# Antibody mutations at the FerE interface

A lysine on a helix of FerE, a gammaproteobacterial protein, meets three side chains of the starting antibody Fv: an aspartate pairs with its charge, while a leucine and a phenylalanine rest against it. All structures and outcomes here are computed predictions, with no experimental confirmation.

Target sequence: MTVYKISLINCMEQTDIECSDDEYIIDAAEKAGVELPYSCRAGACSTCVCLAISGTYDNSDQSFLDDEQISKGYLLACTAYPTSDVTMYTHLEKNLY

Starting antibody: VH: QVQLQESGPGLVKPSETLSLTCTVSGFTDNLLVIHWVRQAPGKGLEWLGVILDNGSVLYNTPFTSRLTISVDTSKNQFSLKLSSVTAADTAVYYCARFLFGVLYHWGQGTLVTVSS VL: EIVLTQSPDFQSVTPKEKVTITCRASQSVSNSLHWYQQKPDQSPKLLIKHASTLVSGIPSRFSGSGSGTDFTLTINSLEAEDAATYYCQQDYGIPTTFGQGTKLEIK

Structure prediction before any mutation:
């Protein structure tokens, strides 16, 4: 297992957490004391949506976002695994539409 | 369709603050992601930072003490301020829209010259 | 930060020739490497995204290949209008960075 740095950006705050490649990003945030929005935690809703601006991740467990949203860099933190260091914007559910 | 237009004073004196505006129009998405990039005359491209229209911002590390990027969401206007400028800050400044994982739409750029 | 090194810095070329420009990253960037064309006094124009995907509206004589650390932009049959400076860009890591540029001129 490889541990990556995840940079979470919300407004003017950047918070860095560690996340292993076999751990969902939202779970790693919880362990680090960083509160991210969620509802279902199963990849079936948009509450935990983030926008990646750098890095790579495995999004295969999600079932809500369509192909266009995925191509724009949206991911669901509740079901995404990092495959590199990732920088992402959080708290974006109302911006998804 | 999407149009980005940079504007600013063109000439700034050393030690003063460079101030630019990027106005974005013609888009249909609910989220704008705007990068600022500059290019010194005859040189390559240098990334300055990125901002979302909800105010979330990230700066390139060398600029964190001098650079402020902000947004006025009522006007879809993005602002850049760079303080304590020197001749090394002379460049064409671009705003660019991040879409589909890339800097897809670019403004025309505005030249700012730092000179006494 | 991830350094992108382009080769060559400059090339004088004859129309109809095949031109190859390379970009080498100081570490793997997966396929997060993009190519831009910039003509004098113009802003950069996106040509290729994600190493090999041709952007809509870009002529098919442009193509890109590579992954990881070594990437290539190819112009299969050069036209006079292709005289420009070409940049690679990575957004695998923060800060996003650009290569130093490759200037193509027509003989």
């Amino acid at each position: 297992m490889t541990v990556y740095k995840i940079s979470l950006i919300n407004c003017m705050e950047q918070t860095d957490i560690e996340c292993s490649d076999d751990e969902y990003i939202i779970d790693a945030a919880e362990k680090a004391g960083v509160e991210l929005p969620y509802s279902c935690r199963a990849g079936a809703c948009s509450t935990c949506v983030c926008l990646a601006i750098s890095g790579t991740y495995d999004n295969s467990d999600q079932s809500f976002l369509d192909d266009e949203q995925i191509s724009k860099g949206y991911l669901l933190a509740c079901t995404a695994y990092p495959t590199s260091d990732v920088t992402m914007y959080t708290h974006l559910e109302k911006n998804l539409y | 369709q999407v149009q980005l237009q940079e504007s600013g004073p063109g000439l700034v004196k050393p030690s003063e603050t460079l101030s630019l505006t990027c106005t974005v129009s013609g888009f249909t998405d609910n989220l704008l992601v705007i990068h600022w990039v500059r290019q010194a005359p005859g040189k390559g491209l240098e990334w300055l930072g990125v901002i979302l229209d909800n105010g979330s911002v990230l700066y390139n590390t060398p600029f964190t003490s001098r650079l402020t990027i902000s947004v006025d969401t009522s006007k879809n206007q993005f602002s850049l301020k760079l303080s304590s400028v020197t001749a090394a800050d002379t460049a064409v400044y671009y705003c660019a829209r991040f879409l589909f994982g890339v800097l897809y739409h670019w403004g025309q750029g505005t030249l700012v010259t730092v000179s006494s | 930060e991830i350094v992108l090194t382009q080769s060559p810095d400059f090339q004088s070329v004859t129309p109809k020739e095949k031109v190859t420009i390379t970009c080498r990253a100081s570490q793997s960037v997966s396929n997060s490497l993009h190519w831009y064309q910039q003509k004098p006094d113009q802003s950069p124009k996106l040509l290729i995204k994600h190493a090999s995907t041709l952007v809509s509206g870009i002529p098919s004589r442009f193509s890109g290949s590579g992954s990881g650390t070594d990437f290539t932009l190819t112009i299969n049959s050069l036209e006079a209008e292709d005289a420009a400076t070409y940049y690679c860009q990575q957004d695998y890591g923060i800060p996003t960075t650009f290569g130093q540029g490759t200037k193509l001129e027509i003989k």

H: and L: mark the antibody's heavy and light chains, and residues without a prefix belong to FerE. Numbering runs sequentially along each chain. A mutation is carried forward only where stated.

## 1. H:p.Phe100Arg

In terms of predicted binding, H:p.Phe100Arg is a large step backward from the starting design. H:Phe100, in CDR-H3, lies against Lys72. The mutant cannot be placed reliably, so its contacts are unknown, but losing the ring and bringing a positive charge near the lysine may both hurt.

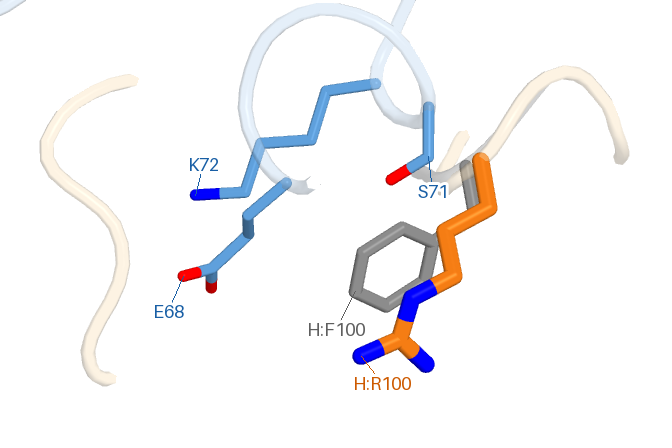
H:p.Phe100Arg, with the old side chain in gray, the new one in orange, and target residues Glu68, Ser71 and Lys72 in blue. The close-ups each come from a single predicted structure, whose polar contacts are dashed; the discussion ignores those that don't recur across predictions.

## 2. H:p.Phe100Tyr

Against the running best, the H:p.Phe100Tyr mutant roughly ties on predicted affinity. Tyrosine keeps the contact with Lys72, extends it to Glu68 and Ser71, and hydrogen-bonds to Glu68. The shared aromatic ring appears to matter more than the added hydroxyl.

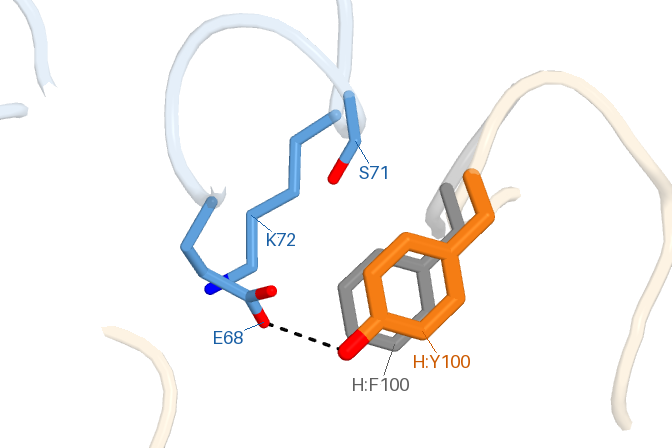
H:p.Phe100Tyr beside Glu68, Ser71 and Lys72.

## 3. H:p.Asn54Asp

The H:p.Asn54Asp mutant is predicted to bind more strongly than the running best. In CDR-H2, the asparagine only grazes Cys11, Leu92 and Asn95, and the aspartate is similarly peripheral to Cys11 and Met12. The benefit may be indirect: H:Asn30 gains a hydrogen bond to Asn95, and H:Ser56 gains bonds to Met12 and Tyr89, although each gives up a packing contact. The mutation is carried forward.

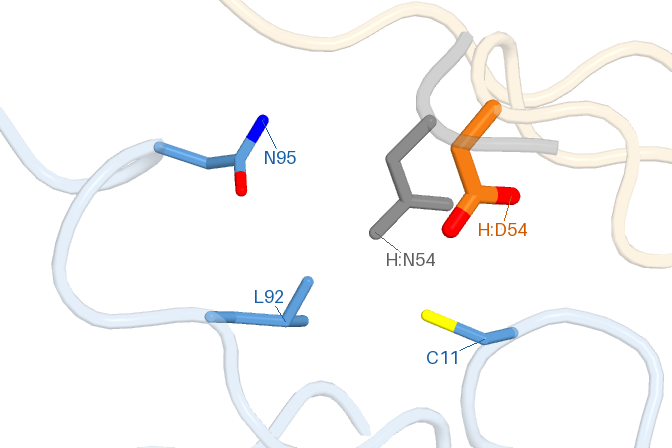
H:p.Asn54Asp with Cys11, Leu92 and Asn95.

## 4. H:p.Ser56Met

After H:p.Ser56Met, the antibody is expected to bind far more loosely. H:Ser56, in CDR-H2, hydrogen-bonds to the backbone of Cys11 and Met12 and sits against Tyr89. No dependable binding mode emerges for the mutant. A long methionine probably does not fit so close to the target's main chain.

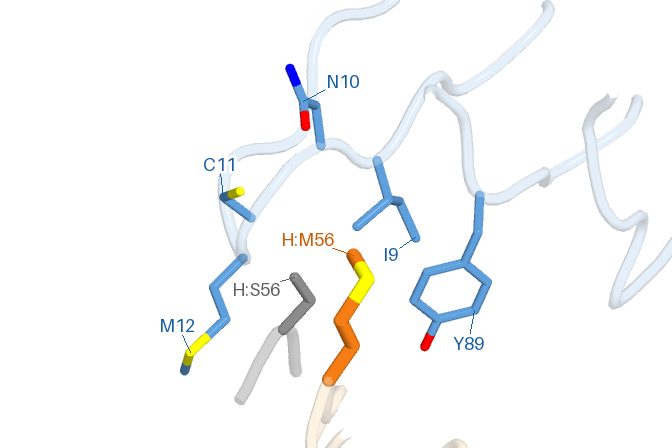
H:p.Ser56Met with Ile9, Asn10, Cys11, Met12 and Tyr89.

## 5. L:p.Asp91Ser

As a result of L:p.Asp91Ser, much predicted affinity is lost. L:Asp91, in CDR-L3, shares a backbone-to-backbone hydrogen bond with Gly55, and the mutant's placement is uncertain. Serine could make the same bond, so this contact does not explain the loss. The aspartate side chain may help shape the loop.

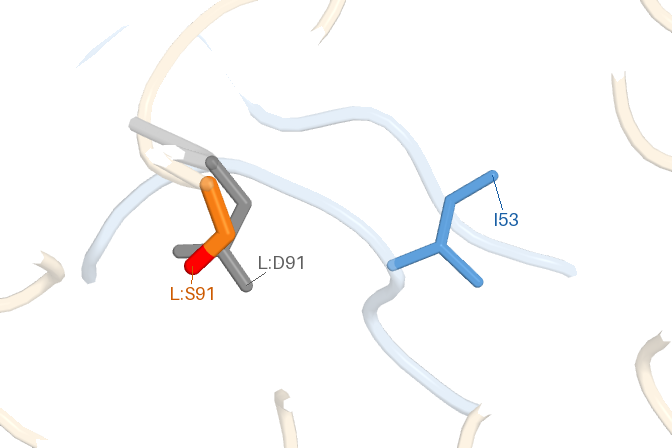
L:p.Asp91Ser laid onto the earlier design's pose, with Ile53.

## 6. H:p.Val50Phe

The computed effect of H:p.Val50Phe on affinity is strongly detrimental. H:Val50, in CDR-H2, makes only light contact with Ile53 and Tyr89, and the mutant yields no trustworthy complex. Light contact need not mean spare room, and a phenyl ring may crowd this part of the interface.

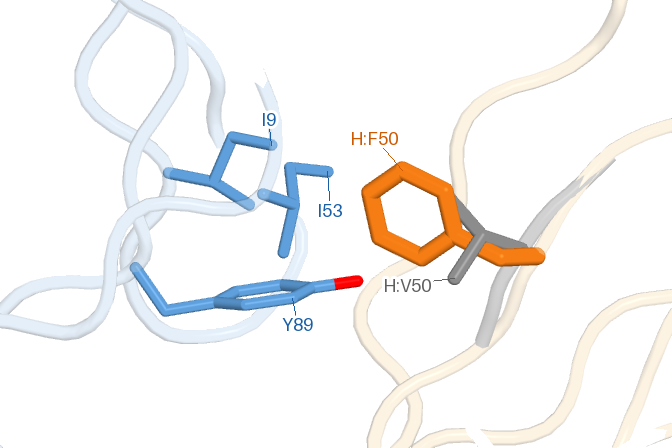
H:p.Val50Phe laid onto the earlier design's pose, with Ile9, Ile53 and Tyr89.

## 7. H:p.Phe100Asn

In terms of modelled binding, H:p.Phe100Asn is a step backward from the running best. Where phenylalanine presses against Lys72, asparagine only brushes it and Ser71, and H:Asn30 loses its backbone hydrogen bond to Asn95. A short polar side chain seems unable to cover the lysine's hydrocarbon stem as a ring can.

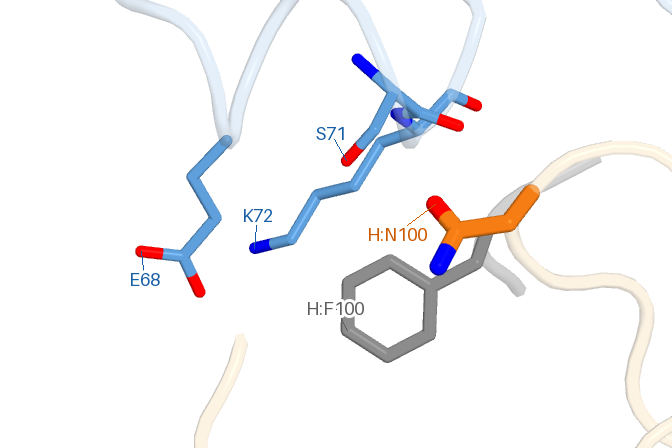
H:p.Phe100Asn beside Glu68, Ser71 and Lys72.

## 8. H:p.Gly101Arg

Against the running best, the H:p.Gly101Arg mutant wins on predicted affinity by a wide margin. The CDR-H3 glycine hardly reaches Ser71 and Lys72, whereas arginine lies along Gly73 and hydrogen-bonds to the Gly55 backbone. Elsewhere, L:Ile94 gains contact with Thr87, and H:Ser56 trades its bond to Met12 for one to Asn10. Arginine plausibly fills vacant space, with the length to bring a hydrogen-bond donor to a backbone carbonyl. The mutation is carried forward.

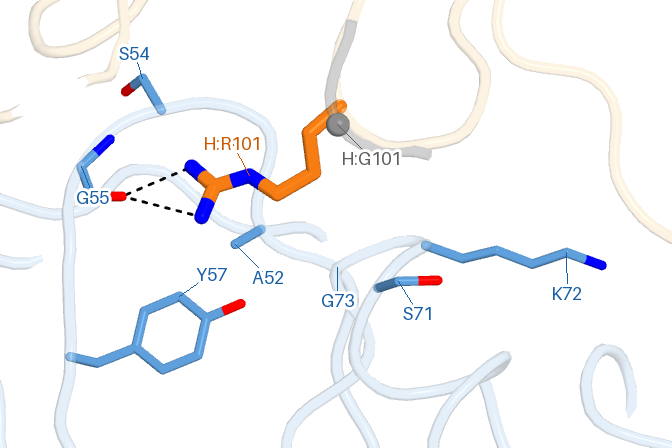
H:p.Gly101Arg with Ala52, Gly55, Ser71, Lys72 and Gly73.

## 9. H:p.Asp53Gln

The H:p.Asp53Gln mutant is predicted to bind about as strongly as the running best. Both side chains merely skim Asn95 from CDR-H2, which suggests that the negative charge here contributes little.

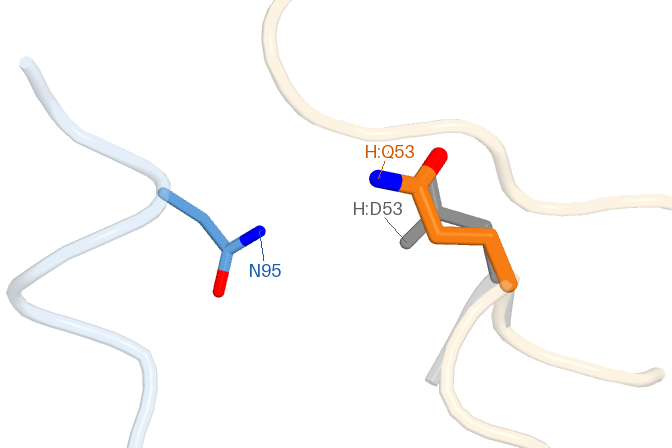
H:p.Asp53Gln beside Asn95.

## 10. L:p.Ser32Asn

After L:p.Ser32Asn, the antibody is expected to bind much as before. The CDR-L1 serine makes marginal contact with Thr56, while asparagine hydrogen-bonds to the Gly55 backbone. H:Leu52 and H:Arg101 gain contacts, but H:Ser56 lets go of Asn10. These shifts may cancel, or the new bond may only repay the cost of stripping water from the amide.

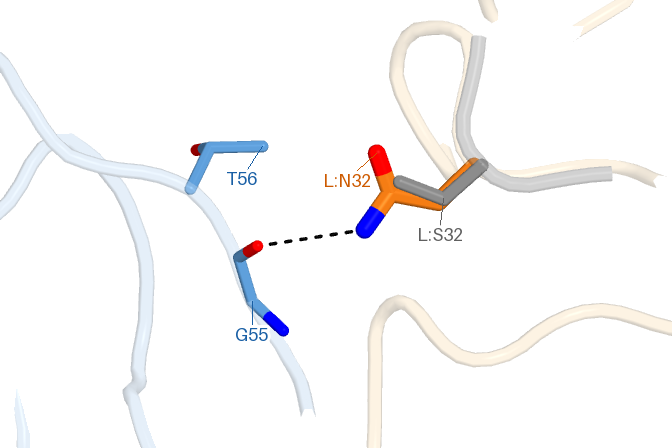
L:p.Ser32Asn with Gly55 and Thr56.

## 11. H:p.Asp29Gln

As a result of H:p.Asp29Gln, predicted affinity is lost. H:Asp29, in CDR-H1, forms a salt bridge with Lys72 in the starting design, though the two scarcely meet in the running best. Glutamine finds no stable partner, and the contacts of H:Leu31 with Tyr74 and H:Ser56 with Asn10 disappear. Attraction to the lysine probably helps even without close contact.

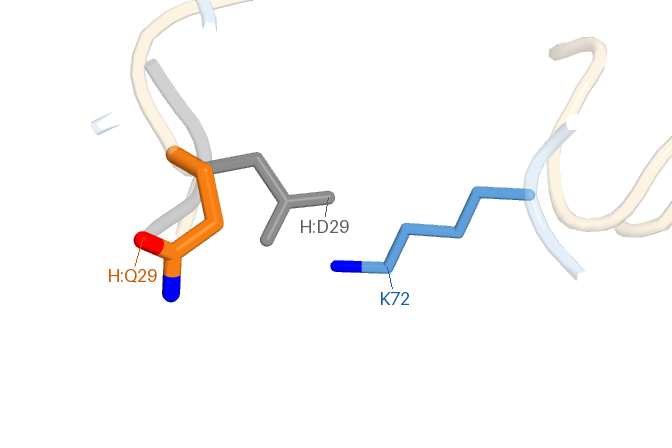
H:p.Asp29Gln beside Lys72.

## 12. H:p.Phe100Arg

The computed effect of H:p.Phe100Arg on affinity, now alongside H:Asp54 and H:Arg101, is strongly detrimental. Arginine forms a salt bridge with Glu68 and a hydrogen bond to Ser71, but gives up the ring's packing against Glu68, Ser71 and Lys72. H:Ser56 also loses Asn10. The new polar contacts apparently cannot replace an aromatic face.

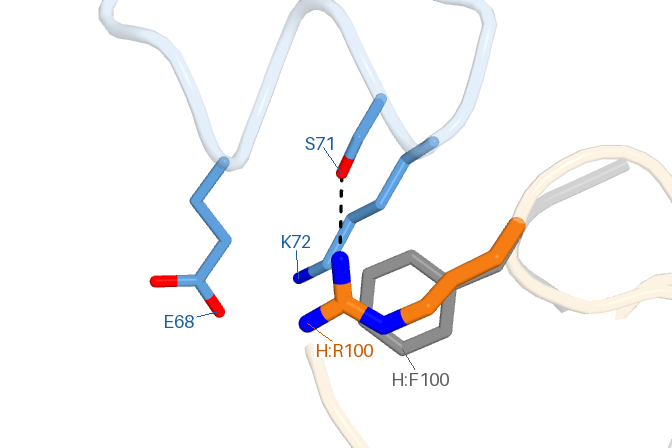
H:p.Phe100Arg with Glu68, Ser71 and Lys72.

## 13. L:p.Ser30Gln

In terms of predicted binding, L:p.Ser30Gln is neither a gain nor a loss relative to the running best. This CDR-L1 serine has no consistent target contact, while glutamine reaches Thr56 and hydrogen-bonds to it. Ordering a flexible side chain at the rim may cost as much as the contact returns.

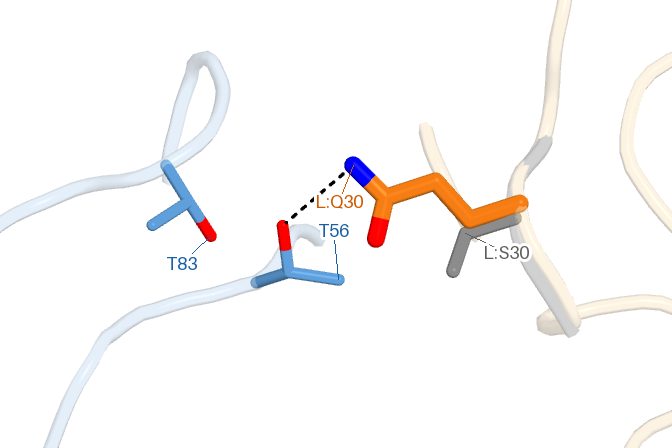
L:p.Ser30Gln with Thr56 and Thr83.

## 14. L:p.Ser32Leu

Against the running best, the L:p.Ser32Leu mutant wins on modelled affinity. Leucine settles against Gly55 and Thr56, where serine only grazes the threonine, and H:Leu52 gains a backbone hydrogen bond to Tyr89. That bond also appears with L:Asn32 without a net benefit, so nonpolar packing is the likelier cause. The mutation is carried forward.

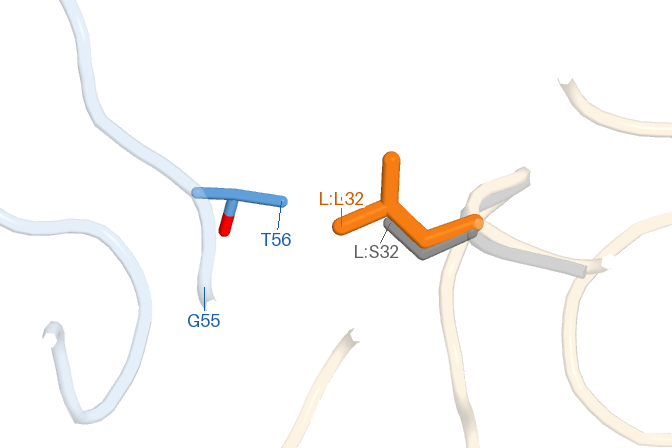
L:p.Ser32Leu with Gly55 and Thr56.

## 15. H:p.Ser56His

The H:p.Ser56His mutant is predicted to bind far less strongly than the running best. Histidine keeps serine's hydrogen bonds to the Asn10 and Cys11 backbone and adds packing against Ile9 and Cys11. However, its own backbone bond to Tyr89 is lost, as is that of H:Val57 to Gln14. The bulkier ring may push CDR-H2 out of position.

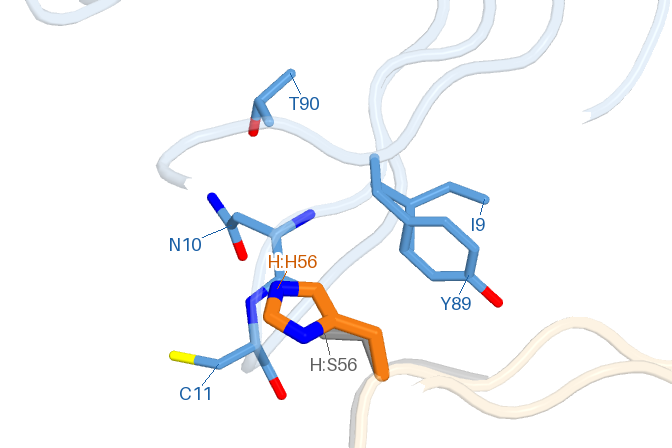
H:p.Ser56His with Ile9, Asn10, Cys11, Tyr89 and Thr90.

## 16. L:p.Tyr92Ile

After L:p.Tyr92Ile, the antibody is expected to bind about as before. This CDR-L3 position retains its backbone bond with Gly55 and its contact with Ser84, while other packing shifts from Thr56 to Gly55. The main chain seems to matter more here than the ring.

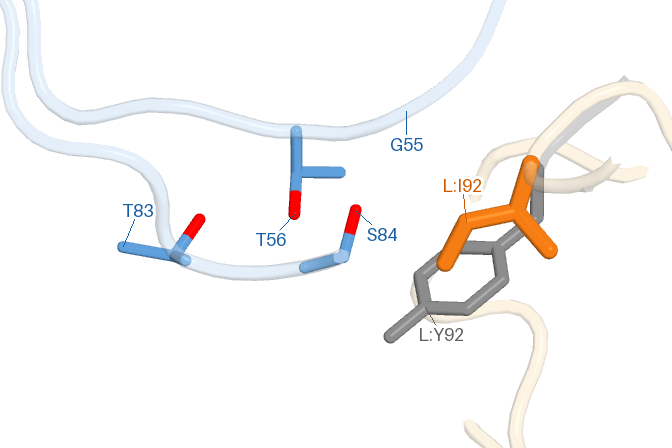
L:p.Tyr92Ile with Gly55, Thr56, Thr83 and Ser84.

## 17. H:p.Ser56Leu

As a result of H:p.Ser56Leu, predicted affinity is lost. Leucine touches the whole stretch from Ile9 to Met12, as well as Tyr89, but lacks serine's hydrogen bonds to Asn10 and Cys11. The backbone bonds from H:Leu52 to Tyr89 and H:Val57 to Gln14 also go. As with methionine and histidine, extra bulk probably disturbs a close fit.

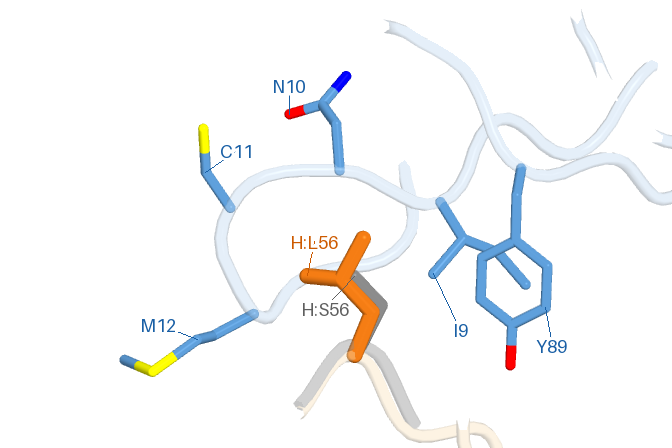
H:p.Ser56Leu with Ile9, Asn10, Cys11, Met12 and Tyr89.

## The final design

The best design overall carries H:p.Asn54Asp/H:p.Gly101Arg/L:p.Ser32Leu and is predicted to bind far better than the start, with a confidently modelled interface.

Final antibody: VH: QVQLQESGPGLVKPSETLSLTCTVSGFTDNLLVIHWVRQAPGKGLEWLGVILDDGSVLYNTPFTSRLTISVDTSKNQFSLKLSSVTAADTAVYYCARFLFRVLYHWGQGTLVTVSS VL: EIVLTQSPDFQSVTPKEKVTITCRASQSVSNLLHWYQQKPDQSPKLLIKHASTLVSGIPSRFSGSGSGTDFTLTINSLEAEDAATYYCQQDYGIPTTFGQGTKLEIK

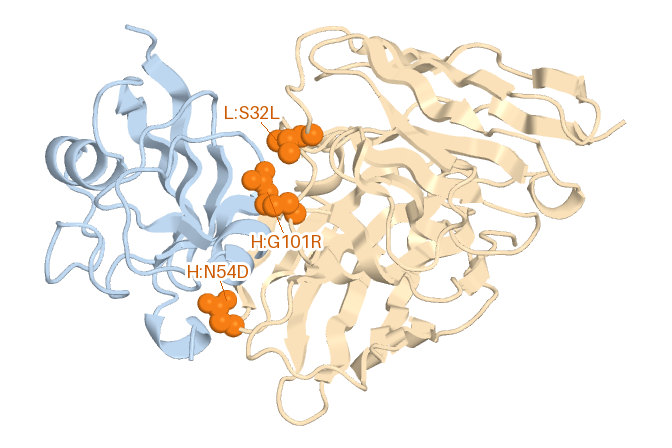
The whole final complex, with FerE in pale blue, the antibody in pale orange, and the side chains that differ from the start as orange spheres.

## What FerE wants from a binder

Around Lys72, the predictions favor an aromatic ring at H:100, either phenylalanine or tyrosine, and a negative charge at H:29. Around Gly55, they favor arginine at H:101 to reach the target backbone and nonpolar leucine at L:32 to cover the loop, alongside the backbone bonds of L:91 and L:92. Aspartate is worth keeping at L:91, while L:92 accepts tyrosine or isoleucine. Near Asn10, Cys11 and Tyr89, they favor a compact CDR-H2, with valine at H:50, aspartate at H:54 and a small, hydrogen-bonding serine at H:56.

The predictions argue against added bulk at H:50 or H:56, against arginine or asparagine at H:100, and against neutralizing H:29. Extra hydrogen bonds from CDR-L1 bring no evident benefit, and new contacts appear to be a poor trade when they displace the ring on Lys72 or the backbone bonds of CDR-H2.